Substitutions in a minibinder against ribosomal protein bL21

The starting design is a helical minibinder of 63 residues with no reliably predicted position on its target, the bacterial large ribosomal subunit protein bL21.

Target sequence: MYAVVKTGGKEYKISKGDLVRVEKLEGKVGDQVTLSDVLMVSDEGQVQVGTPFLANTMITGEIVQEIKGKKVLTYKMKRRKNYRRFKGHRQTYTYLKVNDIQTGTME

Starting binder: GPEAEREIKEAILGQYIYLLESGRYDEAEELLDKAMEAANKSPFMYEVFKEMLKELQEWLEEN

Predicted structure:
């Protein structure tokens, strides 16, 4: 069973138990989070596709770690005239352990 | 064993930091992606990677 979820403007193929790197999510290490923008689910050859998102479908997971990207020191050093802004912006990613894919009732 | 876990963690973390300090940011990101792929295939590598991420975040906070 796997799902494709959209978060932070990007799509991820995930299964129960996966560790994934996604765009920053709100929360602390150890927090449980829910992602609801699920584009599709495939389970034992049965595929459900959303328009664009599946109703009553969600991914639950735990934040394993938040990693702030290292500043691009070489690029930042070339821009010395703006060095006071050098520390202002880093890309942040969340490493998420997928706990479960919860689907609505199928009939 | 515990010694192998520590050695693999230190090797990955050391190489990642080396690549960052060398300005080779795409290669550093690829290293983490490959380590994450290994963590998804092995409970052993999952624990190694999880501890490495904790130490990496601590290093990044200092730098």
């Amino acid at each position: 069973m796997y799902a494709v979820v959209k978060t932070g403007g990007k799509e991820y193929k995930i299964s129960k138990g996966d560790l994934v790197r996604v765009e920053k999510l709100e929360g602390k290490v150890g927090d449980q989070v829910t992602l609801s923008d699920v584009l599709m689910v495939s389970d034992e050859g049965q595929v459900q596709v959303g328009t664009p998102f599946l109703a009553n479908t969600m991914i639950t997971g735990e934040i394993v770690q938040e990693i702030k990207g290292k500043k691009v020191l070489t690029y930042k050093m070339k821009r010395r005239k703006n060095y006071r802004r050098f520390k202002g912006h880093r890309q942040t990613y969340t490493y998420l352990k997928v706990n479960d894919i919860q689907t609505g009732t199928m009939e | 064993g515990p010694e192998a876990e520590r050695e693999i963690k230190e090797a990955i973390l050391g190489q990642y930091i080396y690549l960052l300090e060398s300005g080779r940011y795409d290669e550093a990101e690829e290293l983490l992606d490959k380590a994450m792929e290994a963590a998804n295939k092995s409970p052993f590598m999952y624990e190694v990677f999880k501890e490495m991420l904790k130490e990496l975040q601590e290093w990044l906070e200092e730098n």

All structures and binding changes are computed from modelled interfaces, not measured. Each candidate carries substitutions in the parent, the best binder design so far, and is compared with it.

1. Changing tyrosine 46 to glutamine and leucine 53 to phenylalanine is predicted to loosen binding. Both lie in helix 3, but neither design can be placed reliably, so contacts offer no explanation. The parent stays.

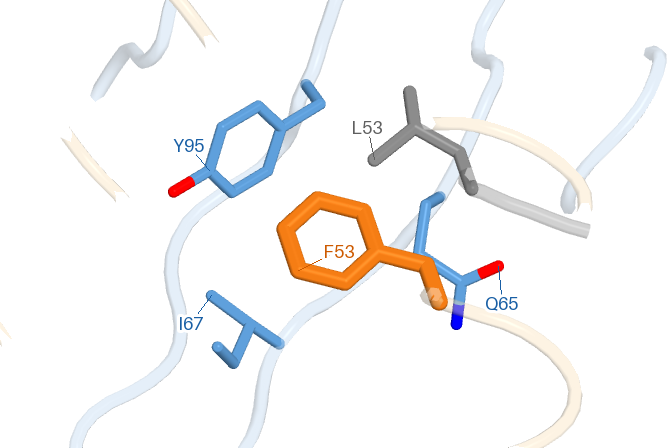
Leucine 53 to phenylalanine near target Gln65, Ile67 and Tyr95, with the old side chain gray, the new one orange and target residues blue. In every panel, a dashed line is a polar contact in that particular model; some don't hold up in repeat predictions, and the text doesn't count them.

2. Leucine 20 to tyrosine with glutamine 57 to aspartate has a favorable computed effect on binding. The binder now takes a defined position: Tyr20 in helix 1 rests against target Lys70, while Asp57 in helix 3 grazes target Gln65, Glu66 and Ile67. Both substitutions are kept.

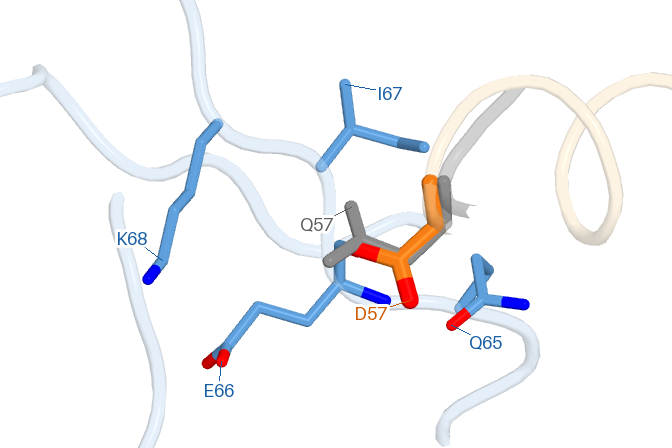
Glutamine 57 to aspartate near target Gln65, Glu66, Ile67 and Lys68.

3. The prediction for glutamine 15 to arginine is improved binding. Neither side chain at this helix 1 position touches the target consistently, leaving the gain unexplained. Arg15 is carried forward.

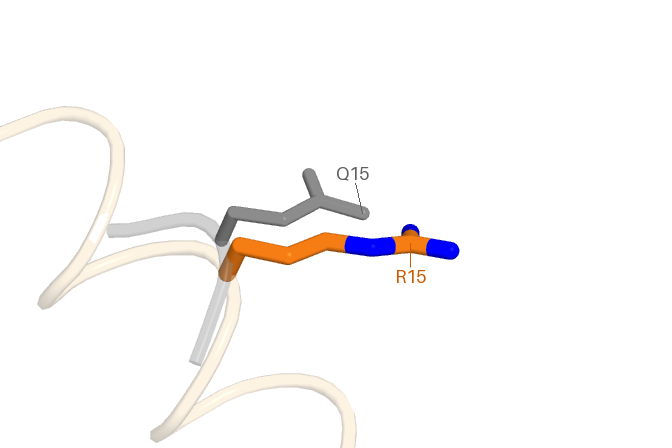
Glutamine 15 to arginine, with no target residue nearby.

4. Modelled affinity after reverting tyrosine 20 to leucine turns out lower. The parent's ring lies against target Lys71, whereas leucine makes no lasting contact. The larger side chain probably reaches this lysine-rich loop more easily, and Tyr20 stays.

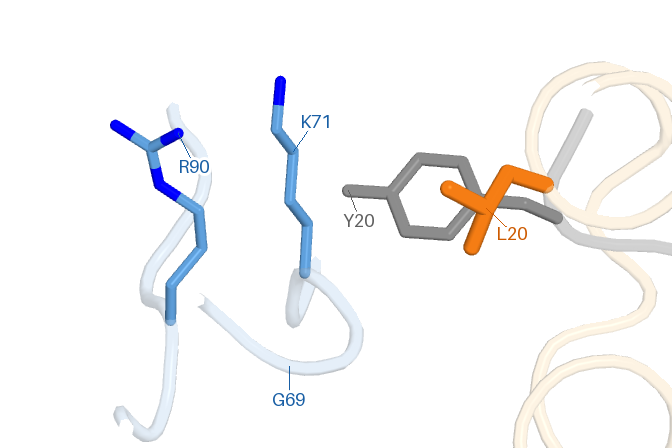
Tyrosine 20 to leucine near target Gly69, Lys71 and Arg90.

5. Relative to the parent, alanine 38 to leucine with phenylalanine 44 to methionine makes a better predicted binder. These positions, in helices 2 and 3, do not steadily engage the target before or after, so the benefit may lie in the binder's own packing. Both are kept.

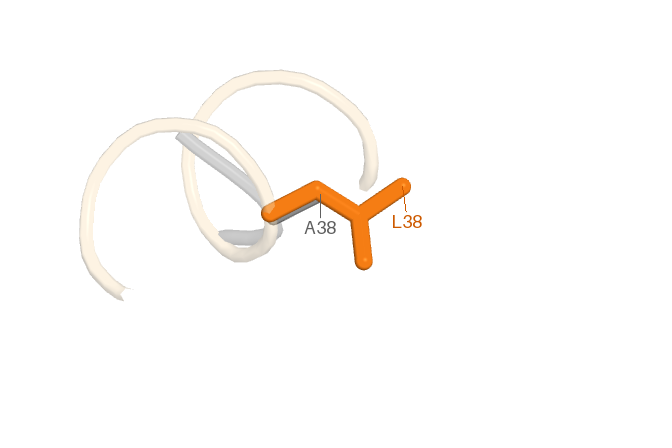
Alanine 38 to leucine, with no target residue nearby.

6. With isoleucine 12 to leucine, the modelled interface binds about as well as before. This fits an exchange of similar hydrophobic residues in helix 1, neither in persistent contact with the target. The parent stays.

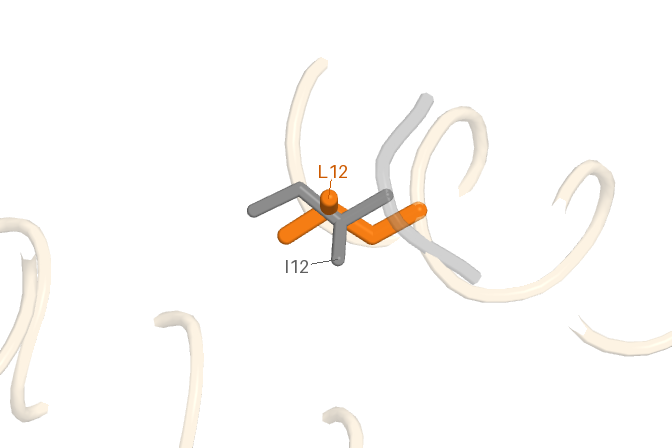
Isoleucine 12 to leucine, with no target residue nearby.

7. The candidate with leucine 32 to arginine and leucine 53 to phenylalanine is expected to bind far less tightly. In the parent, Leu32 in helix 2 brushes target Arg21 and Tyr95, and Leu53 nestles among target Gln65, Ile67 and Tyr95. The candidate has no dependable placement and is dropped. Repulsion between arginines or crowding by the new ring could be responsible.

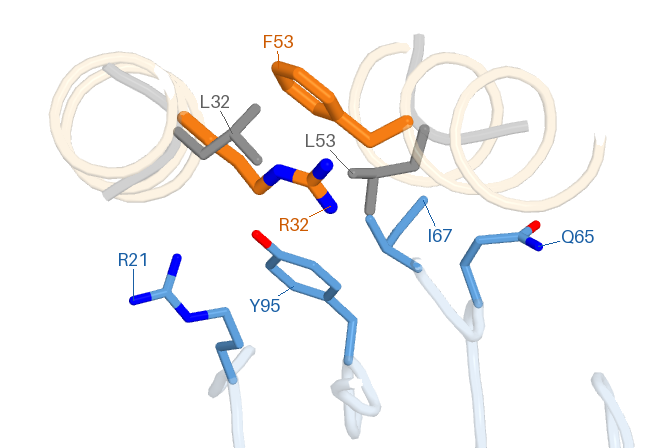
Leucine 32 to arginine and leucine 53 to phenylalanine, overlaid on the parent's pose, with target Arg21, Gln65, Ile67 and Tyr95.

8. Tyrosine 25 to lysine, phenylalanine 49 to tyrosine, glutamate 61 to histidine and asparagine 63 to glycine together have a strongly unfavorable computed effect. The parent sets Tyr25 against target Lys70 and Phe49 against target Leu19 and Tyr95. Its Glu61 forms a salt bridge with target Lys68, and Asn63 has a backbone hydrogen bond to target Arg90. The candidate's position becomes uncertain, perhaps because a hydroxyl enters a hydrophobic patch or the charges suit the target's lysines less well. None is kept.

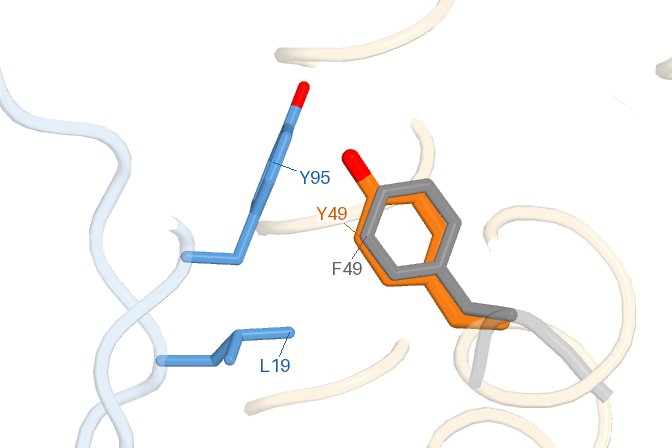
Phenylalanine 49 to tyrosine near target Leu19 and Tyr95.

9. The modelled verdict on glutamate 7 to arginine, isoleucine 12 to leucine, methionine 36 to isoleucine and glutamate 61 to aspartate is improved binding. Positions 7 and 12 still lack stable target contacts. In helix 2, Ile36 retains methionine's packing with target Leu19 and Tyr95 but not Val20. The shorter Asp61 gives up the salt bridge to target Lys68, and Asp57 loses a hydrogen bond to target Gln65. These losses do not explain the gain. All four are carried forward.

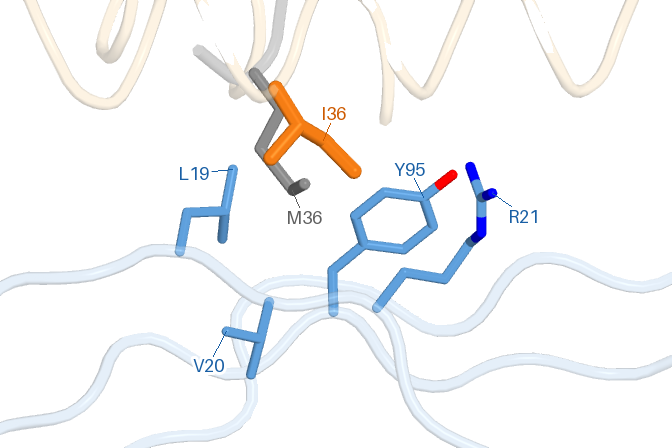
Methionine 36 to isoleucine near target Leu19, Val20, Arg21 and Tyr95.

10. After tyrosine 20 to phenylalanine, glutamate 29 to aspartate, isoleucine 36 to methionine and lysine 54 to alanine, predicted affinity is lower. Position 20 trades light contact with target Gly69 and Lys71 for packing against Lys70, Met36 adds target Val20 and Arg21, and position 54 still skims target Gln65. Asp29 in helix 2 loses the salt bridge to target Arg21, which may outweigh the added packing. The parent stays.

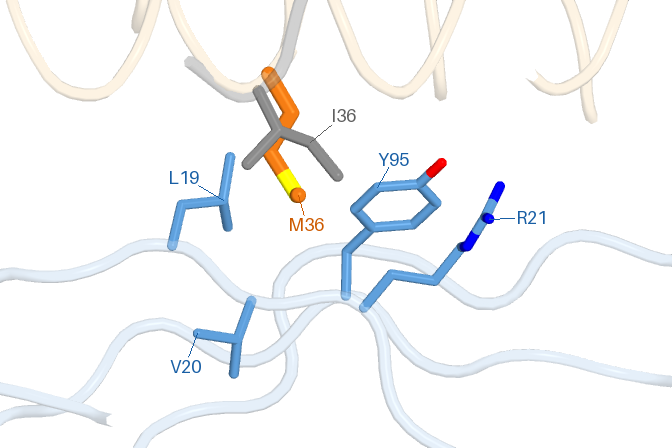
Isoleucine 36 to methionine near target Leu19, Val20, Arg21 and Tyr95.

11. Leucine 53 to valine makes a far poorer predicted binder than the parent. Leucine sits against target Gln65, Ile67 and Tyr95, and this substitution alone leaves the binder without a settled position. The shorter, beta-branched valine probably fills the site poorly and suits a helix less. Leu53 stays.

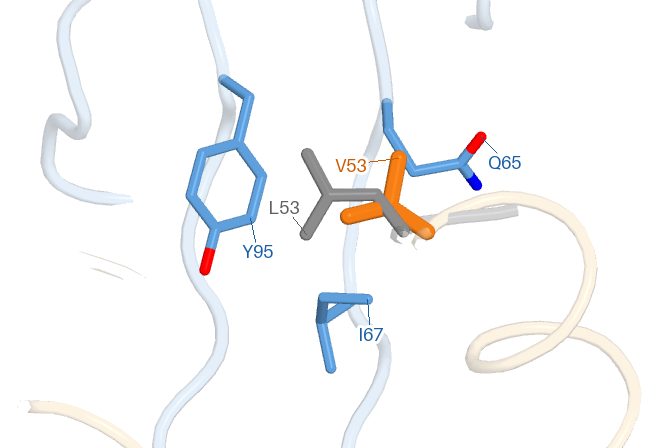
Leucine 53 to valine near target Gln65, Ile67 and Tyr95.

12. With aspartate 33 to glutamine, the computed interface binds much as before. A salt bridge from helix 2 to target Arg21 fades to a glancing contact, while binder Asn40 gains packing with target Asp18. That gain may compensate, or binder Glu29 may be partner enough for the arginine. The parent stays.

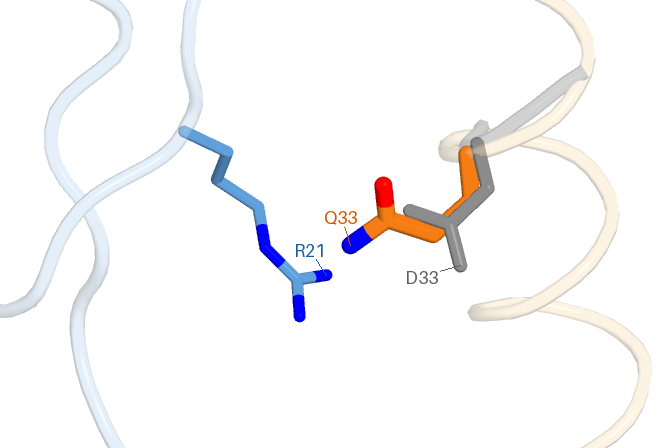
Aspartate 33 to glutamine near target Arg21.

13. Changing methionine 44 to phenylalanine and leucine 53 to isoleucine is expected to weaken binding greatly. Met44 has no regular target contact, whereas Leu53 meets target Gln65, Ile67 and Tyr95. The candidate cannot be placed reliably and is dropped. By analogy with valine, beta-branching at position 53 is the likelier cause.

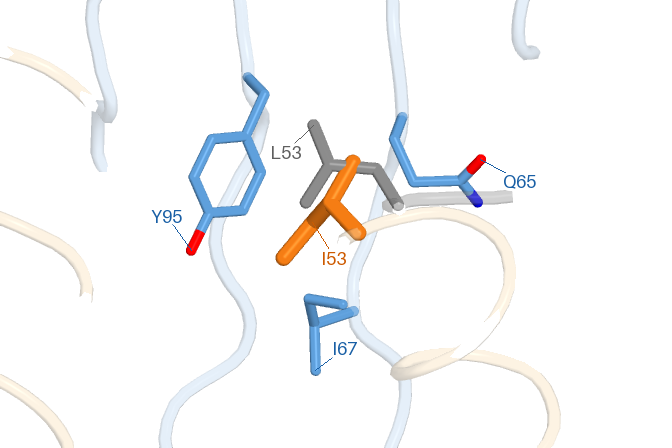
Leucine 53 to isoleucine near target Gln65, Ile67 and Tyr95.

14. The predicted effect of leucine 53 to valine with lysine 54 to isoleucine is strongly unfavorable. Lys54 only brushes target Gln65 in the parent, and a hydrophobic residue there apparently cannot replace leucine's packing. As with valine alone, no clear binding position emerges, and neither substitution is kept.

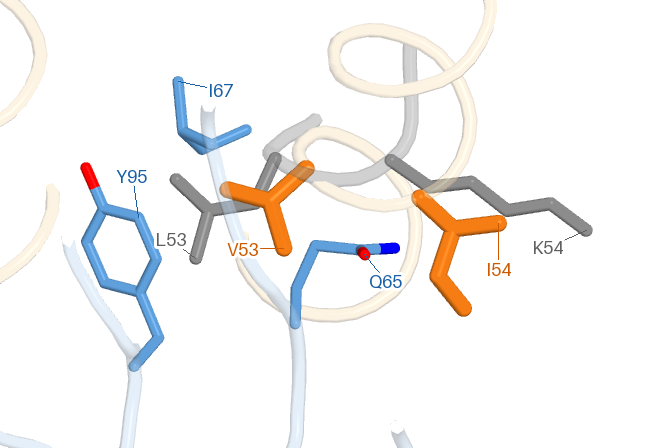
Leucine 53 to valine and lysine 54 to isoleucine near target Gln65, Ile67 and Tyr95.

15. The prediction for glutamate 29 to aspartate with isoleucine 36 to methionine is reduced binding. Met36 again adds target Val20 and Arg21, and Asp57 regains its hydrogen bond to target Gln65. Asp29, however, seems too short to hold the salt bridge with target Arg21. Neither substitution is tested alone, so methionine may share the cost. The parent stays.

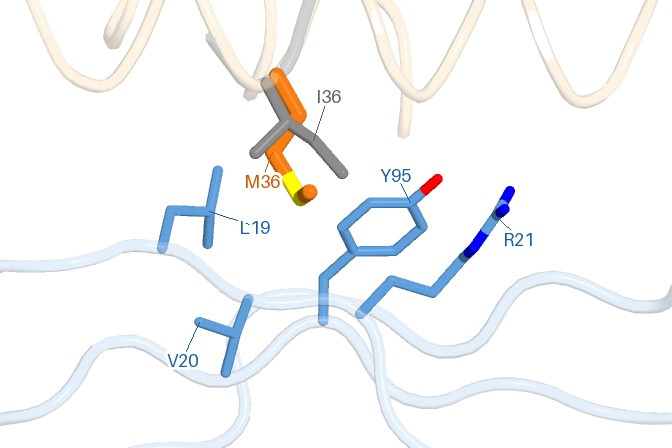
Isoleucine 36 to methionine beside target Leu19, Val20, Arg21 and Tyr95.

16. Computed affinity following asparagine 40 to phenylalanine and aspartate 57 to leucine turns out far lower. In the parent, Asn40 in helix 2 lies against target Leu19 and hydrogen-bonds to its backbone, while Asp57 rests on target Gln65. Phenylalanine's side chain cannot make that bond, one possible reason the candidate loses its defined position. Neither is kept.

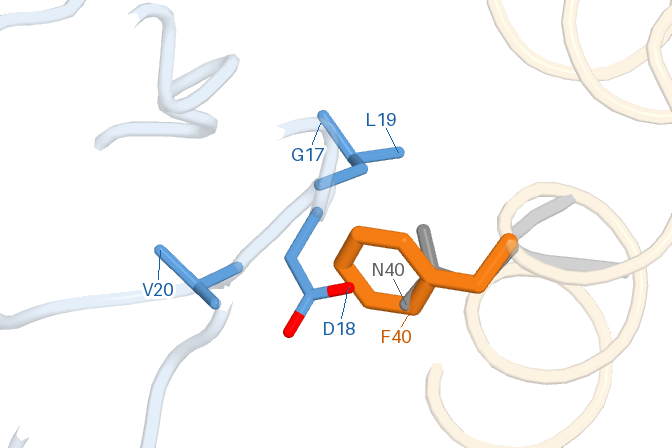
Asparagine 40 to phenylalanine, overlaid on the parent's pose, with target Gly17, Asp18, Leu19 and Val20.

17. Tyrosine 25 to phenylalanine with lysine 50 to serine makes a far poorer predicted binder. Phe25 gains packing with target Lys70, but the short Ser50 scarcely reaches target Val64, which lysine lies against. Elsewhere, Asn40 picks up target Asp18, and Asp57 hydrogen-bonds to target Gln65 and meets Ile67. However, Ile36 leaves target Leu19 and Leu56 leaves target Ile67, suggesting a shift that costs hydrophobic packing. The parent stays.

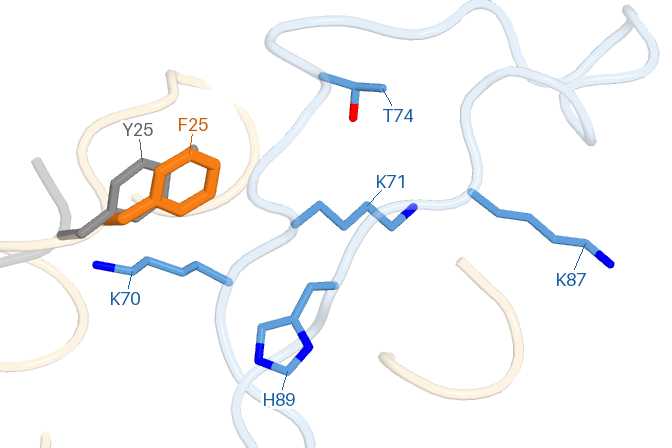
Tyrosine 25 to phenylalanine near target Lys70, Lys71, Thr74, Lys87 and His89.

The best design overall is candidate 9, which also carries the substitutions of candidates 2, 3 and 5. It has a confidently modelled interface and is predicted to bind far better than the start.

Final binder: GPEAERRIKEALLGRYIYLYESGRYDEAEELLDKAIELANKSPMMYEVFKEMLKELDEWLDEN

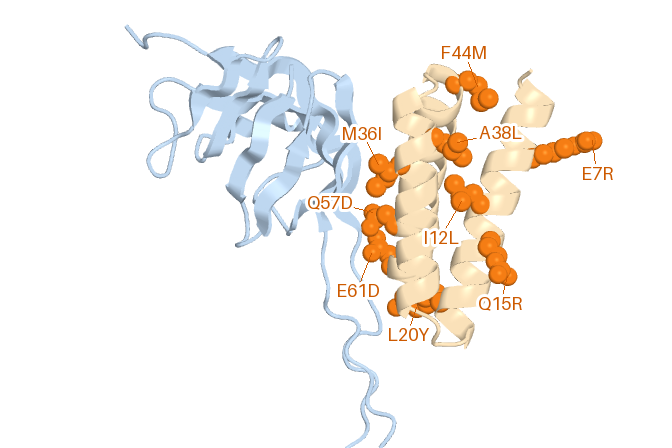
The final complex, with the target pale blue, the binder pale orange and side chains that differ from the start as orange spheres.

The predictions favor a binder whose helices 2 and 3 lay a hydrophobic face across the target's strands. Leucine at position 53, against target Gln65, Ile67 and Tyr95, is the clearest preference. Around it, Ile36 and Phe49 cover target Leu19 and Tyr95, Tyr46 meets target Leu19 and Lys97, Leu56 covers target Ile67, and the long Lys50 reaches target Val64.

The favored polar residues are Glu29 opposite target Arg21, Asn40 at the backbone of target Leu19, and Asp57 beside target Gln65, although their support comes from combined substitutions. The salt bridge from binder Asp33 appears dispensable. Outside this face, the binder fares better with tyrosine than leucine at position 20, and with arginine than glutamine at position 15.

The predictions disfavor valine at binder position 53 and, less directly, isoleucine or phenylalanine there. Combined substitutions also caution against shortening Glu29 or Lys50, adding polarity at Leu32 or Phe49, and replacing Asn40 and Asp57 with hydrophobic residues.